# A three-helix minibinder against an Rgg regulator domain

The starting design is a 67-residue minibinder with three helices, resting against the HTH-type transcriptional regulator Rgg C-terminal domain-containing protein from Lactobacillaceae.

Target sequence: MSIINLFSPMQSFYLTQQMLKNGSETIDVNWNHQADFLYIILSTALIMAFQGKIPELAQLIKQAGNSIHNEQYPYEKTELHFIKGLLNYLKGDRIVAKQSIKESIDVFQVLNSPKLVDLYNRRWQEFLNRQKIDNKKFR

Starting binder: MKTLEELKKEADKASKKFKKNMKKAKTMEELIEAIVEYALIMGDLFKQAGDDEYAKRLYNIVELLLN

Here is the predicted structure of the unmutated complex.
Amino acid sequence: MSIINLFSPMQSFYLTQQMLKNGSETIDVNWNHQADFLYIILSTALIMAFQGKIPELAQLIKQAGNSIHNEQYPYEKTELHFIKGLLNYLKGDRIVAKQSIKESIDVFQVLNSPKLVDLYNRRWQEFLNRQKIDNKKFR
Amino acid sequence: MKTLEELKKEADKASKKFKKNMKKAKTMEELIEAIVEYALIMGDLFKQAGDDEYAKRLYNIVELLLN
Repeated sequence: MSIINLFSPMQSFYLTQQMLKNGSETIDVNWNHQADFLYIILSTALIMAFQGKIPELAQLIKQAGNSIHNEQYPYEKTELHFIKGLLNYLKGDRIVAKQSIKESIDVFQVLNSPKLVDLYNRRWQEFLNRQKIDNKKFR
Repeated sequence: MKTLEELKKEADKASKKFKKNMKKAKTMEELIEAIVEYALIMGDLFKQAGDDEYAKRLYNIVELLLN
């Protein structure tokens, strides 16, 4: 299943043009990889959540939160809130978790993103189904 | 030894392939494969460019995904 198709594409070409105007400088870490890096962190966090890897998930949530400090990333903030909900579920805080999931999907609804609403509802149901299978394994 | 222009070309190619692979991924395994491929290519490119810190961050993602 595709996780996300709605993140902004990388703008490496624009940043490359800005770097070239200085000519003599070393490679700048601003190869427009901040958005890709955040997307990779959030995608990996979702995978860790599905695998039940709580310490790794918490680490990635912290890294994503440190990278999202302004209003430029409303979709990423919402996805991070959803992923925090998954962590709370894994830790046994199921009421708080379900509230976070509902809030995240409601935000995608407000943002008029019906594809994201559908995607994150499916992600939530897939996560719950995987938790049923994993609970049976540990009995 | 690759020039800055060659490294940027390779980074653009890797990013385009990553976006395509992420759109097409239908299973968790395919998603993991797409992320790992991108992170390894970009980690190597950042290391060649002298940015060991970004390379390390990308390699740490690979380690988490593959255990």

The binder's Phe18, Met22, Ile32, Ile35, Leu58, Ile61 and Leu65 cover a largely nonpolar stretch of the target that includes Phe37, Tyr39, Ile40, Ser43, Thr44 and Ile47. Binder Ser15 and Tyr38 hydrogen-bond to target Asp36.

All structures and effects described here are computed predictions, not measurements. Each variant mutates the current lead, initially the starting design, and is compared with it.

## Ala25Glu and Tyr38Lys

With glutamate in place of Ala25 and lysine in place of Tyr38, predicted affinity is far lower. Loop residue Ala25 has no steady contact, whereas Tyr38, in helix 2, bonds to target Asp36 and packs against Ile40. The variant has no reliable pose, and either mutation could be responsible.

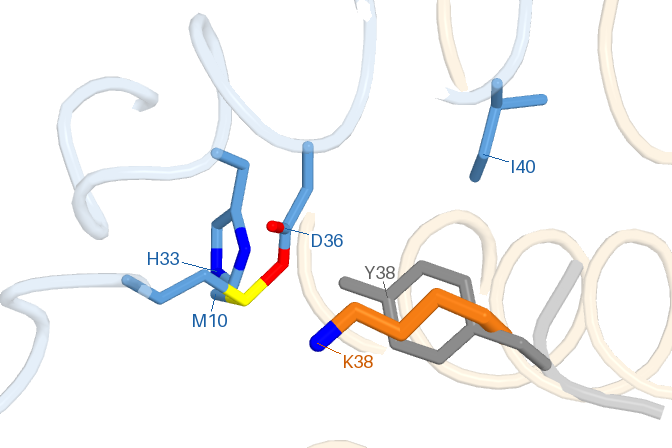
Lysine in place of Tyr38, overlaid on the lead's pose near target Asp36 and Ile40, with the old side chain gray, the new orange and target residues blue. Only one of the repeated predictions is pictured each time, with dashes for its possible hydrogen bonds; the text counts only contacts that most of the models share.

## Thr27Leu

Leucine in place of Thr27 is expected to give a much weaker binder, with no dependable placement. This loop threonine makes no lasting target contact, so the interface offers no explanation. It may help shape the turn into helix 2.

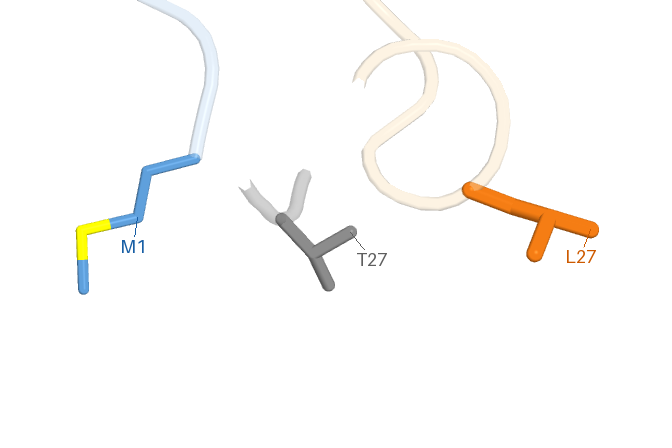
Leucine in place of Thr27, overlaid near target Met1.

## Ala49Asn, Tyr54Glu and Arg57Asn

With asparagine in place of Ala49, glutamate in place of Tyr54 and asparagine in place of Arg57, predicted affinity is higher. Asn49, in helix 2, makes a new contact with target Trp31. In helix 3, position 54 goes from grazing target Gln34 to grazing Phe37, and position 57 moves from target Phe37 to Gln63.

The pose shifts: binder Asn60 gains a hydrogen bond to target Gln59 and binder Ile61 reaches target Ile41, while binder Ile32 leaves target Ile47. No mutation can be credited alone, and all three enter the current lead.

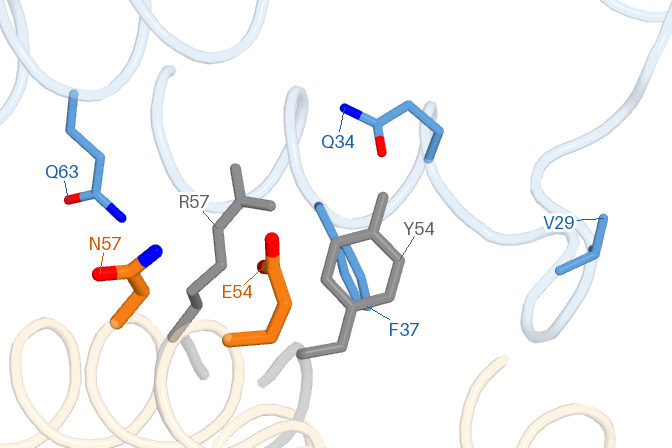
Glutamate in place of Tyr54 and asparagine in place of Arg57, with target Gln34, Phe37 and Gln63.

## Leu45Phe

Phenylalanine in place of Leu45 makes predicted affinity much lower. The helix 2 leucine lies against target Trp31, and the variant cannot be placed reliably. A rigid ring may not fit where the leucine does.

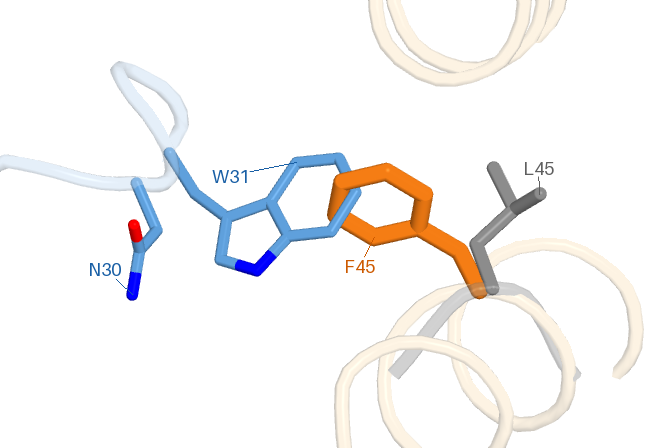
Phenylalanine in place of Leu45, overlaid near target Asn30 and Trp31.

## Leu31Lys

A variant with lysine in place of Leu31 is expected to be a far weaker binder. The helix 2 leucine packs against target Phe7, and no trustworthy pose survives its replacement. Lysine's long, positively charged side chain may suit this spot poorly.

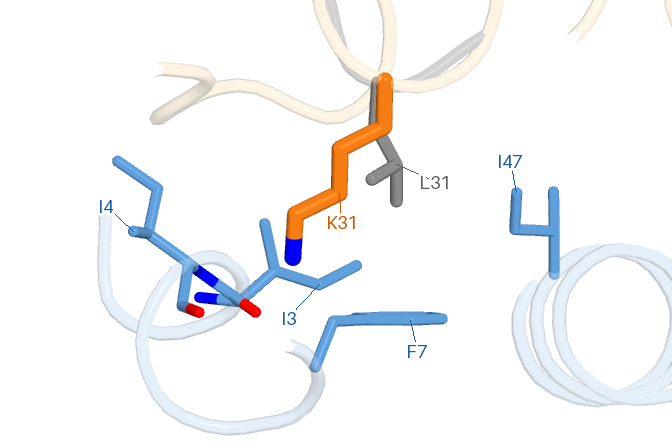
Lysine in place of Leu31, overlaid near target Ile4, Phe7 and Ile47.

## Leu7Tyr and Tyr38Ile

With tyrosine in place of Leu7 and isoleucine in place of Tyr38, predicted affinity is sharply lower and the pose uncertain. Leu7, in helix 1, meets target Trp31, while Tyr38 covers target Asp36 and Ile40. Added bulk at the first site or a lost ring at the second could be the cause.

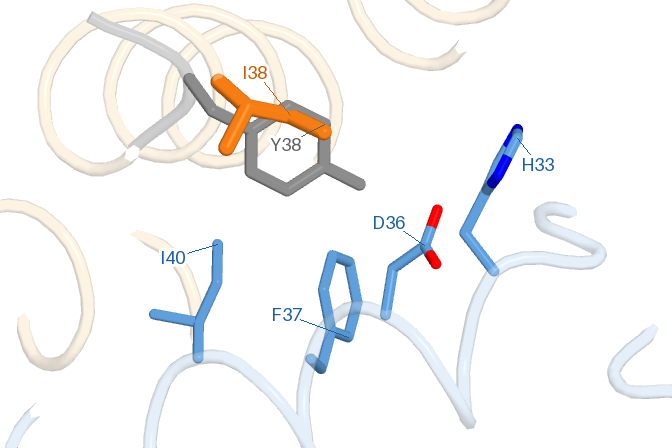
Isoleucine in place of Tyr38, overlaid near target Asp36, Phe37 and Ile40.

## Lys8Thr, Leu58Pro and Ile61Arg

Threonine in place of Lys8, proline in place of Leu58 and arginine in place of Ile61 give a much lower predicted affinity, with no settled pose. Lys8, in helix 1, only brushes the target. In helix 3, Leu58 contacts target Phe37, and Ile61 contacts Ile40, Ile41 and Thr44. Proline disrupts helices and arginine brings charge to a greasy patch, so both are plausible causes.

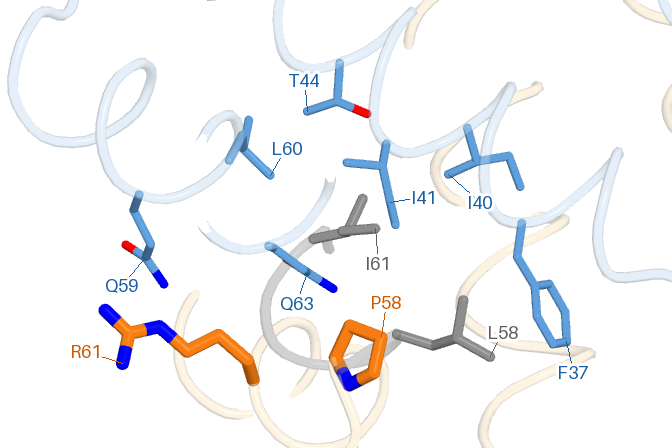
Proline in place of Leu58 and arginine in place of Ile61, overlaid near target Phe37, Ile40, Ile41 and Thr44.

## Ala25Val

With valine in place of Ala25, the design is expected to be a much weaker binder and has no reliable pose. The alanine merely grazes target Ile4, which explains little. The loop may need a small residue here, which would also fit the earlier glutamate variant.

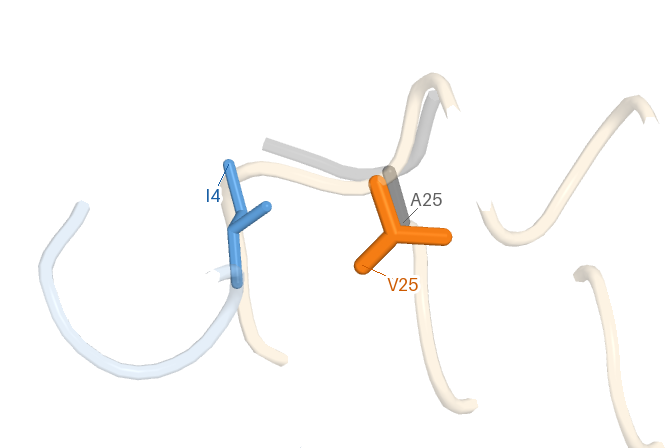
Valine in place of Ala25, overlaid near target Ile4.

## Leu7Glu and Leu45Pro

Glutamate in place of Leu7 and proline in place of Leu45 leave predicted affinity far lower and the placement unresolved. Both leucines touch target Trp31. Losing their nonpolar surface may matter, and proline could also distort helix 2.

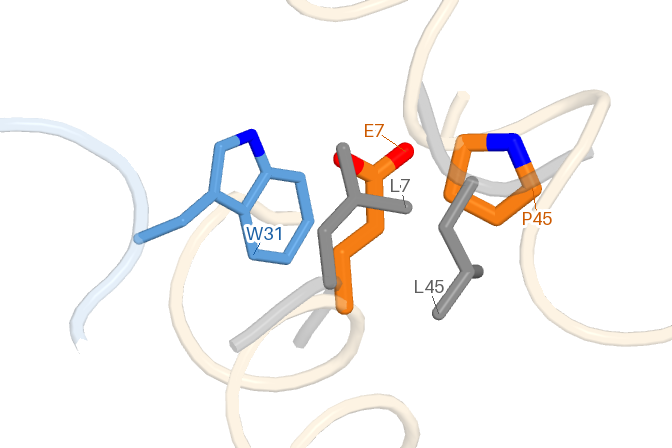
Glutamate in place of Leu7 and proline in place of Leu45, overlaid near target Trp31.

## Leu58Tyr

Tyrosine in place of Leu58 is expected to make a stronger binder. Position 58 still contacts target Phe37, now ring against ring, which plausibly improves the packing. Binder Ile32 regains target Ile47 and binder Glu54 meets target His33, although binder Asn60 loses its bond to target Gln59 and binder Ile61 leaves target Thr44. This variant becomes the current lead.

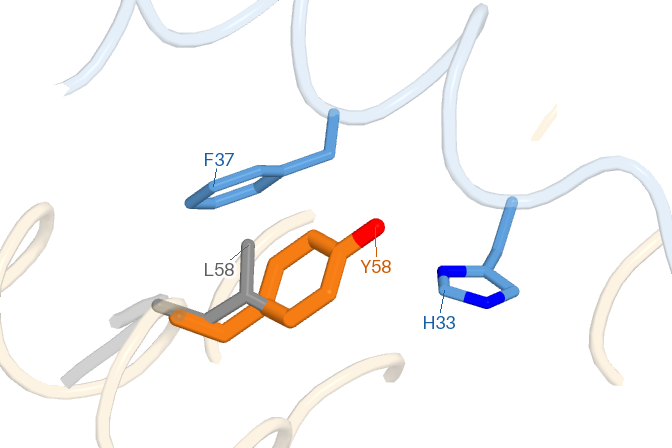
Tyrosine in place of Leu58, with target His33 and Phe37.

## Thr27Met and Met28Leu

With methionine in place of Thr27 and leucine in place of Met28, predicted affinity is much lower and no convincing pose emerges. Thr27 skims target Ile4, while Met28, in helix 2, packs against target Phe7 and Ile47. Replacing Thr27 alone was already costly, so the leucine need not be responsible.

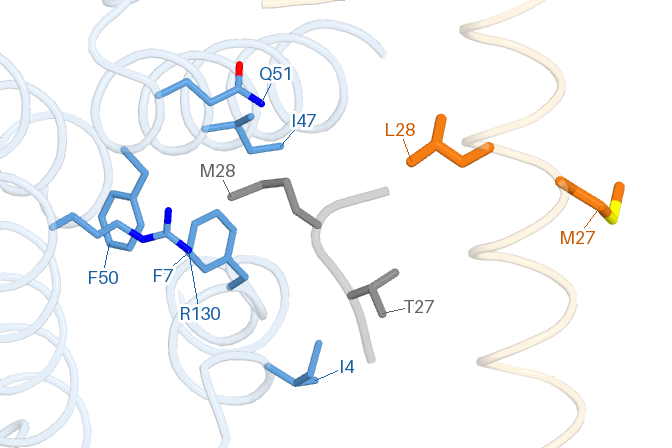
Methionine in place of Thr27 and leucine in place of Met28, overlaid near target Ile4, Phe7 and Ile47.

## Met22Leu and Met28Glu

Leucine in place of Met22 and glutamate in place of Met28 give a higher predicted affinity. Position 22, in helix 1, moves from target Pro9 to Tyr39, whose ring suits a nonpolar partner. Position 28 trades target Phe7 and Ile47 for Ile3. Binder Tyr58 also reaches target Ile40, and binder Ile61 recovers target Thr44. Their contributions cannot be separated, and both mutations join the current lead.

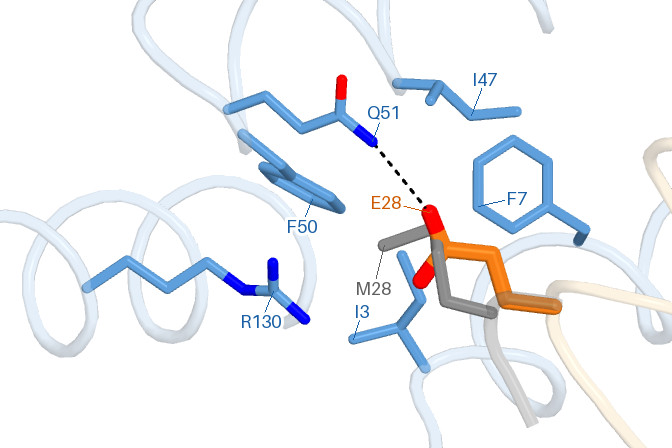
Glutamate in place of Met28, with target Ile3, Phe7 and Ile47.

## Asp12Gln

Glutamine in place of Asp12 is expected to yield a far weaker binder. The helix 1 aspartate has no steady target partner, and glutamine only brushes target Trp31. These contacts do not account for the drop.

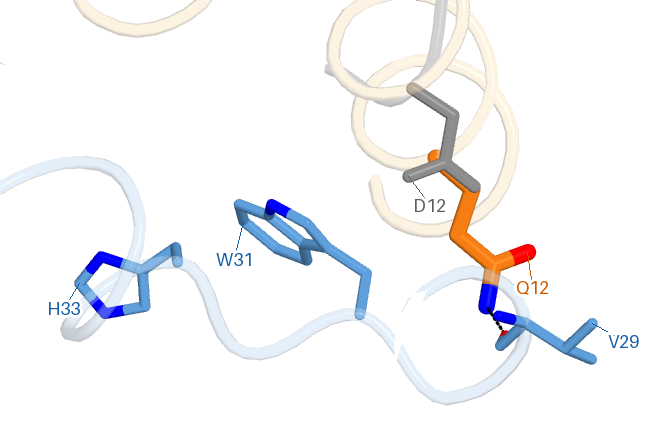
Glutamine in place of Asp12, with target Val29, Trp31 and His33.

## Phe46Arg

With arginine in place of Phe46, predicted affinity is essentially unchanged. This helix 2 position, now without a steady contact, gains one with target Trp31, and binder Ser15 meets target His33. Extra contacts bring no evident benefit, and the current lead keeps Phe46.

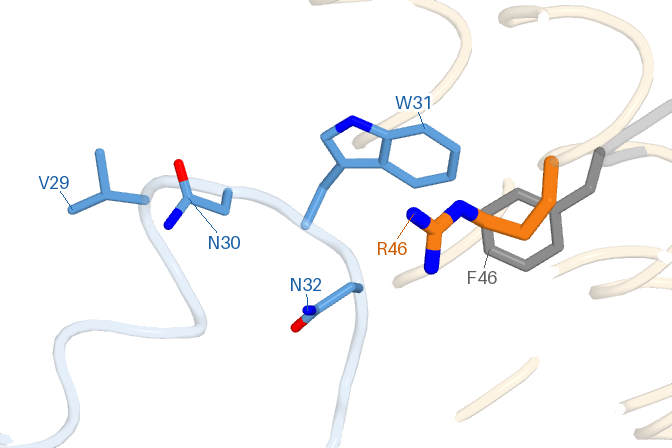
Arginine in place of Phe46, with target Asn30, Trp31 and Asn32.

## Asn57Glu

Glutamate in place of Asn57 makes predicted affinity much lower. The asparagine packs on target Phe37 and forms a backbone hydrogen bond with Gln63, whereas glutamate holds neither. The pose shifts, and binder Ile61 loses target Ile41 and Thr44. Negative charge here may unseat helix 3.

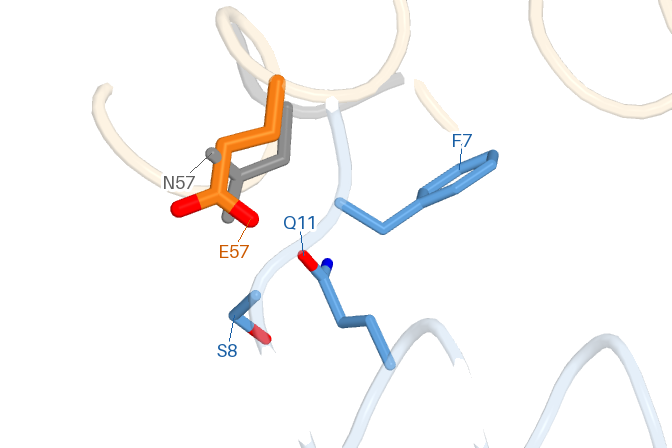
Glutamate in place of Asn57, with the old binder overlaid on the new pose near target Phe7, Ser8 and Gln11.

## Ile35Asn

With asparagine in place of Ile35, the design is expected to be a much weaker binder. This helix 2 position keeps its contact with target Ile40 and adds hydrogen bonds to Ser43 and Thr44. However, the pose shifts, pulling binder Leu22 off target Tyr39 and binder Leu31 off target Phe7. The new bonds probably cannot repay the cost of burying a polar amide.

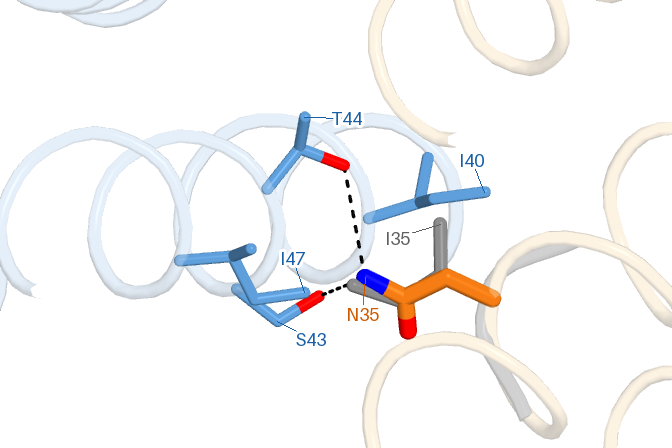
Asparagine in place of Ile35, with the old binder overlaid on the new pose near target Ile40, Ser43 and Thr44.

## Leu31Glu, Leu40Gln and Glu54Met

With glutamate in place of Leu31, glutamine in place of Leu40 and methionine in place of Glu54, predicted affinity is about the same. Position 31 swaps packing on target Ile4 and Phe7 for a hydrogen bond to Tyr39. Position 40, in helix 2, stays clear of the target, while Met54 gains target Phe37. Gains and losses may cancel, but position 31 apparently can accept a charge in this combination. The current lead is retained.

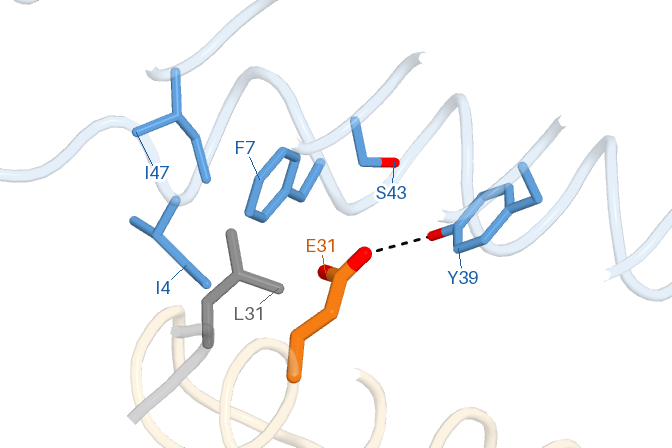
Glutamate in place of Leu31, with target Ile4, Phe7 and Tyr39.

## Lys19Asn, Glu28Met and Tyr58Trp

Asparagine in place of Lys19, methionine in place of Glu28 and tryptophan in place of Tyr58 give a far lower predicted affinity. The binder adopts a different pose. Position 19, in helix 1, exchanges a salt bridge with target Asp36 for a hydrogen bond to Gln11. Position 28 moves from target Ile3 to Met19 and Asn22, and position 58 from target Phe37 and Ile40 to Leu6 and Phe7. The lost charge pair or the larger ring could be responsible.

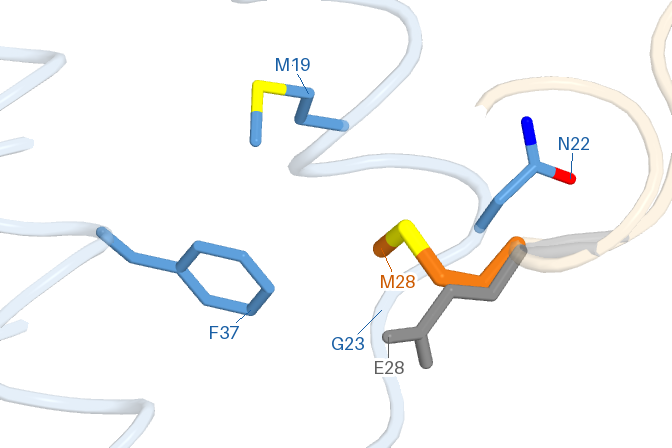
Methionine in place of Glu28, with the old binder overlaid on the new pose near target Met19 and Asn22.

## Asn57Glu and Leu64Ile

Glutamate in place of Asn57 and isoleucine in place of Leu64 are expected to give a much weaker binder, without a reliable pose. In the lead, Leu64 rests on target Glu56 and Leu60 from helix 3. Glu57 is costly by itself, so isoleucine's effect remains unknown.

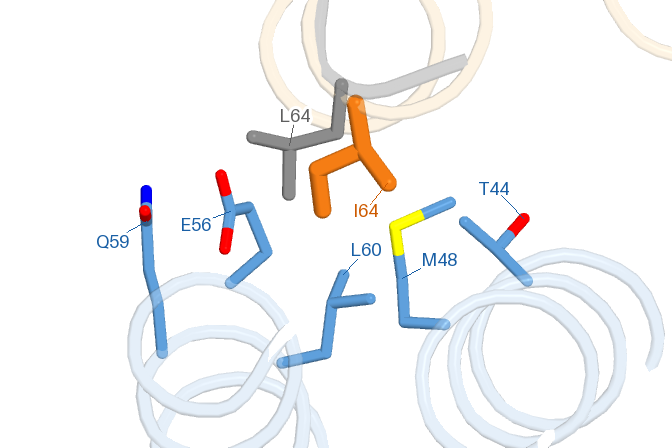
Isoleucine in place of Leu64, overlaid near target Glu56, Gln59 and Leu60.

## The resulting design

The best design overall carries Leu22, Glu28, Asn49, Glu54, Asn57 and Tyr58. Its interface is confidently modelled, and its predicted affinity is far higher than the starting design's.

Final binder: MKTLEELKKEADKASKKFKKNLKKAKTEEELIEAIVEYALIMGDLFKQNGDDEEAKNYYNIVELLLN

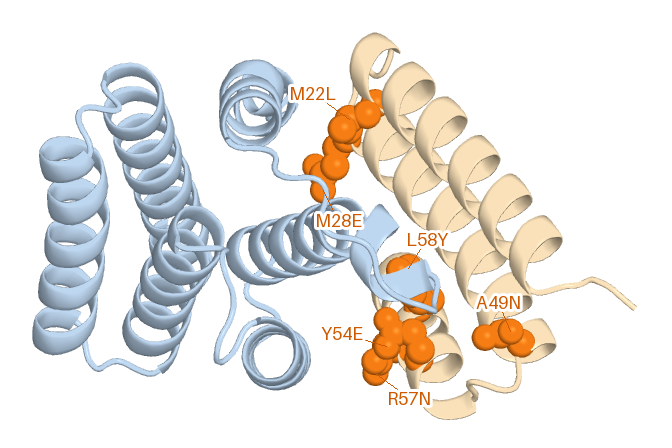
The final complex, with the target pale blue, the binder pale orange and side chains that differ from the start as orange spheres.

## What this target wants

The predictions favor nonpolar and aromatic cover for target Phe37, Tyr39, Ile40 and Ile41, supplied by binder Phe18, Leu22, Ile35, Tyr58 and Ile61. Tyrosine at position 58 is the one gain traced to a single mutation. Binder Ile32, Leu64 and Leu65 extend this cover to target Ile47, Leu60 and Thr44, respectively.

Polar groups complete the modelled interface. Binder Ser15, Lys19 and Tyr38 engage target Asp36, while the neutral binder residues Asn57 and Asn60 lie against target Gln63, with Asn60 also bonding to Gln59.

The predictions argue against asparagine at binder position 35, glutamate at 57, lysine at 31 and phenylalanine at 45, and, less directly, against proline within helices. They also favor keeping binder Asp12, Ala25 and Thr27, even though these make little contact with the target.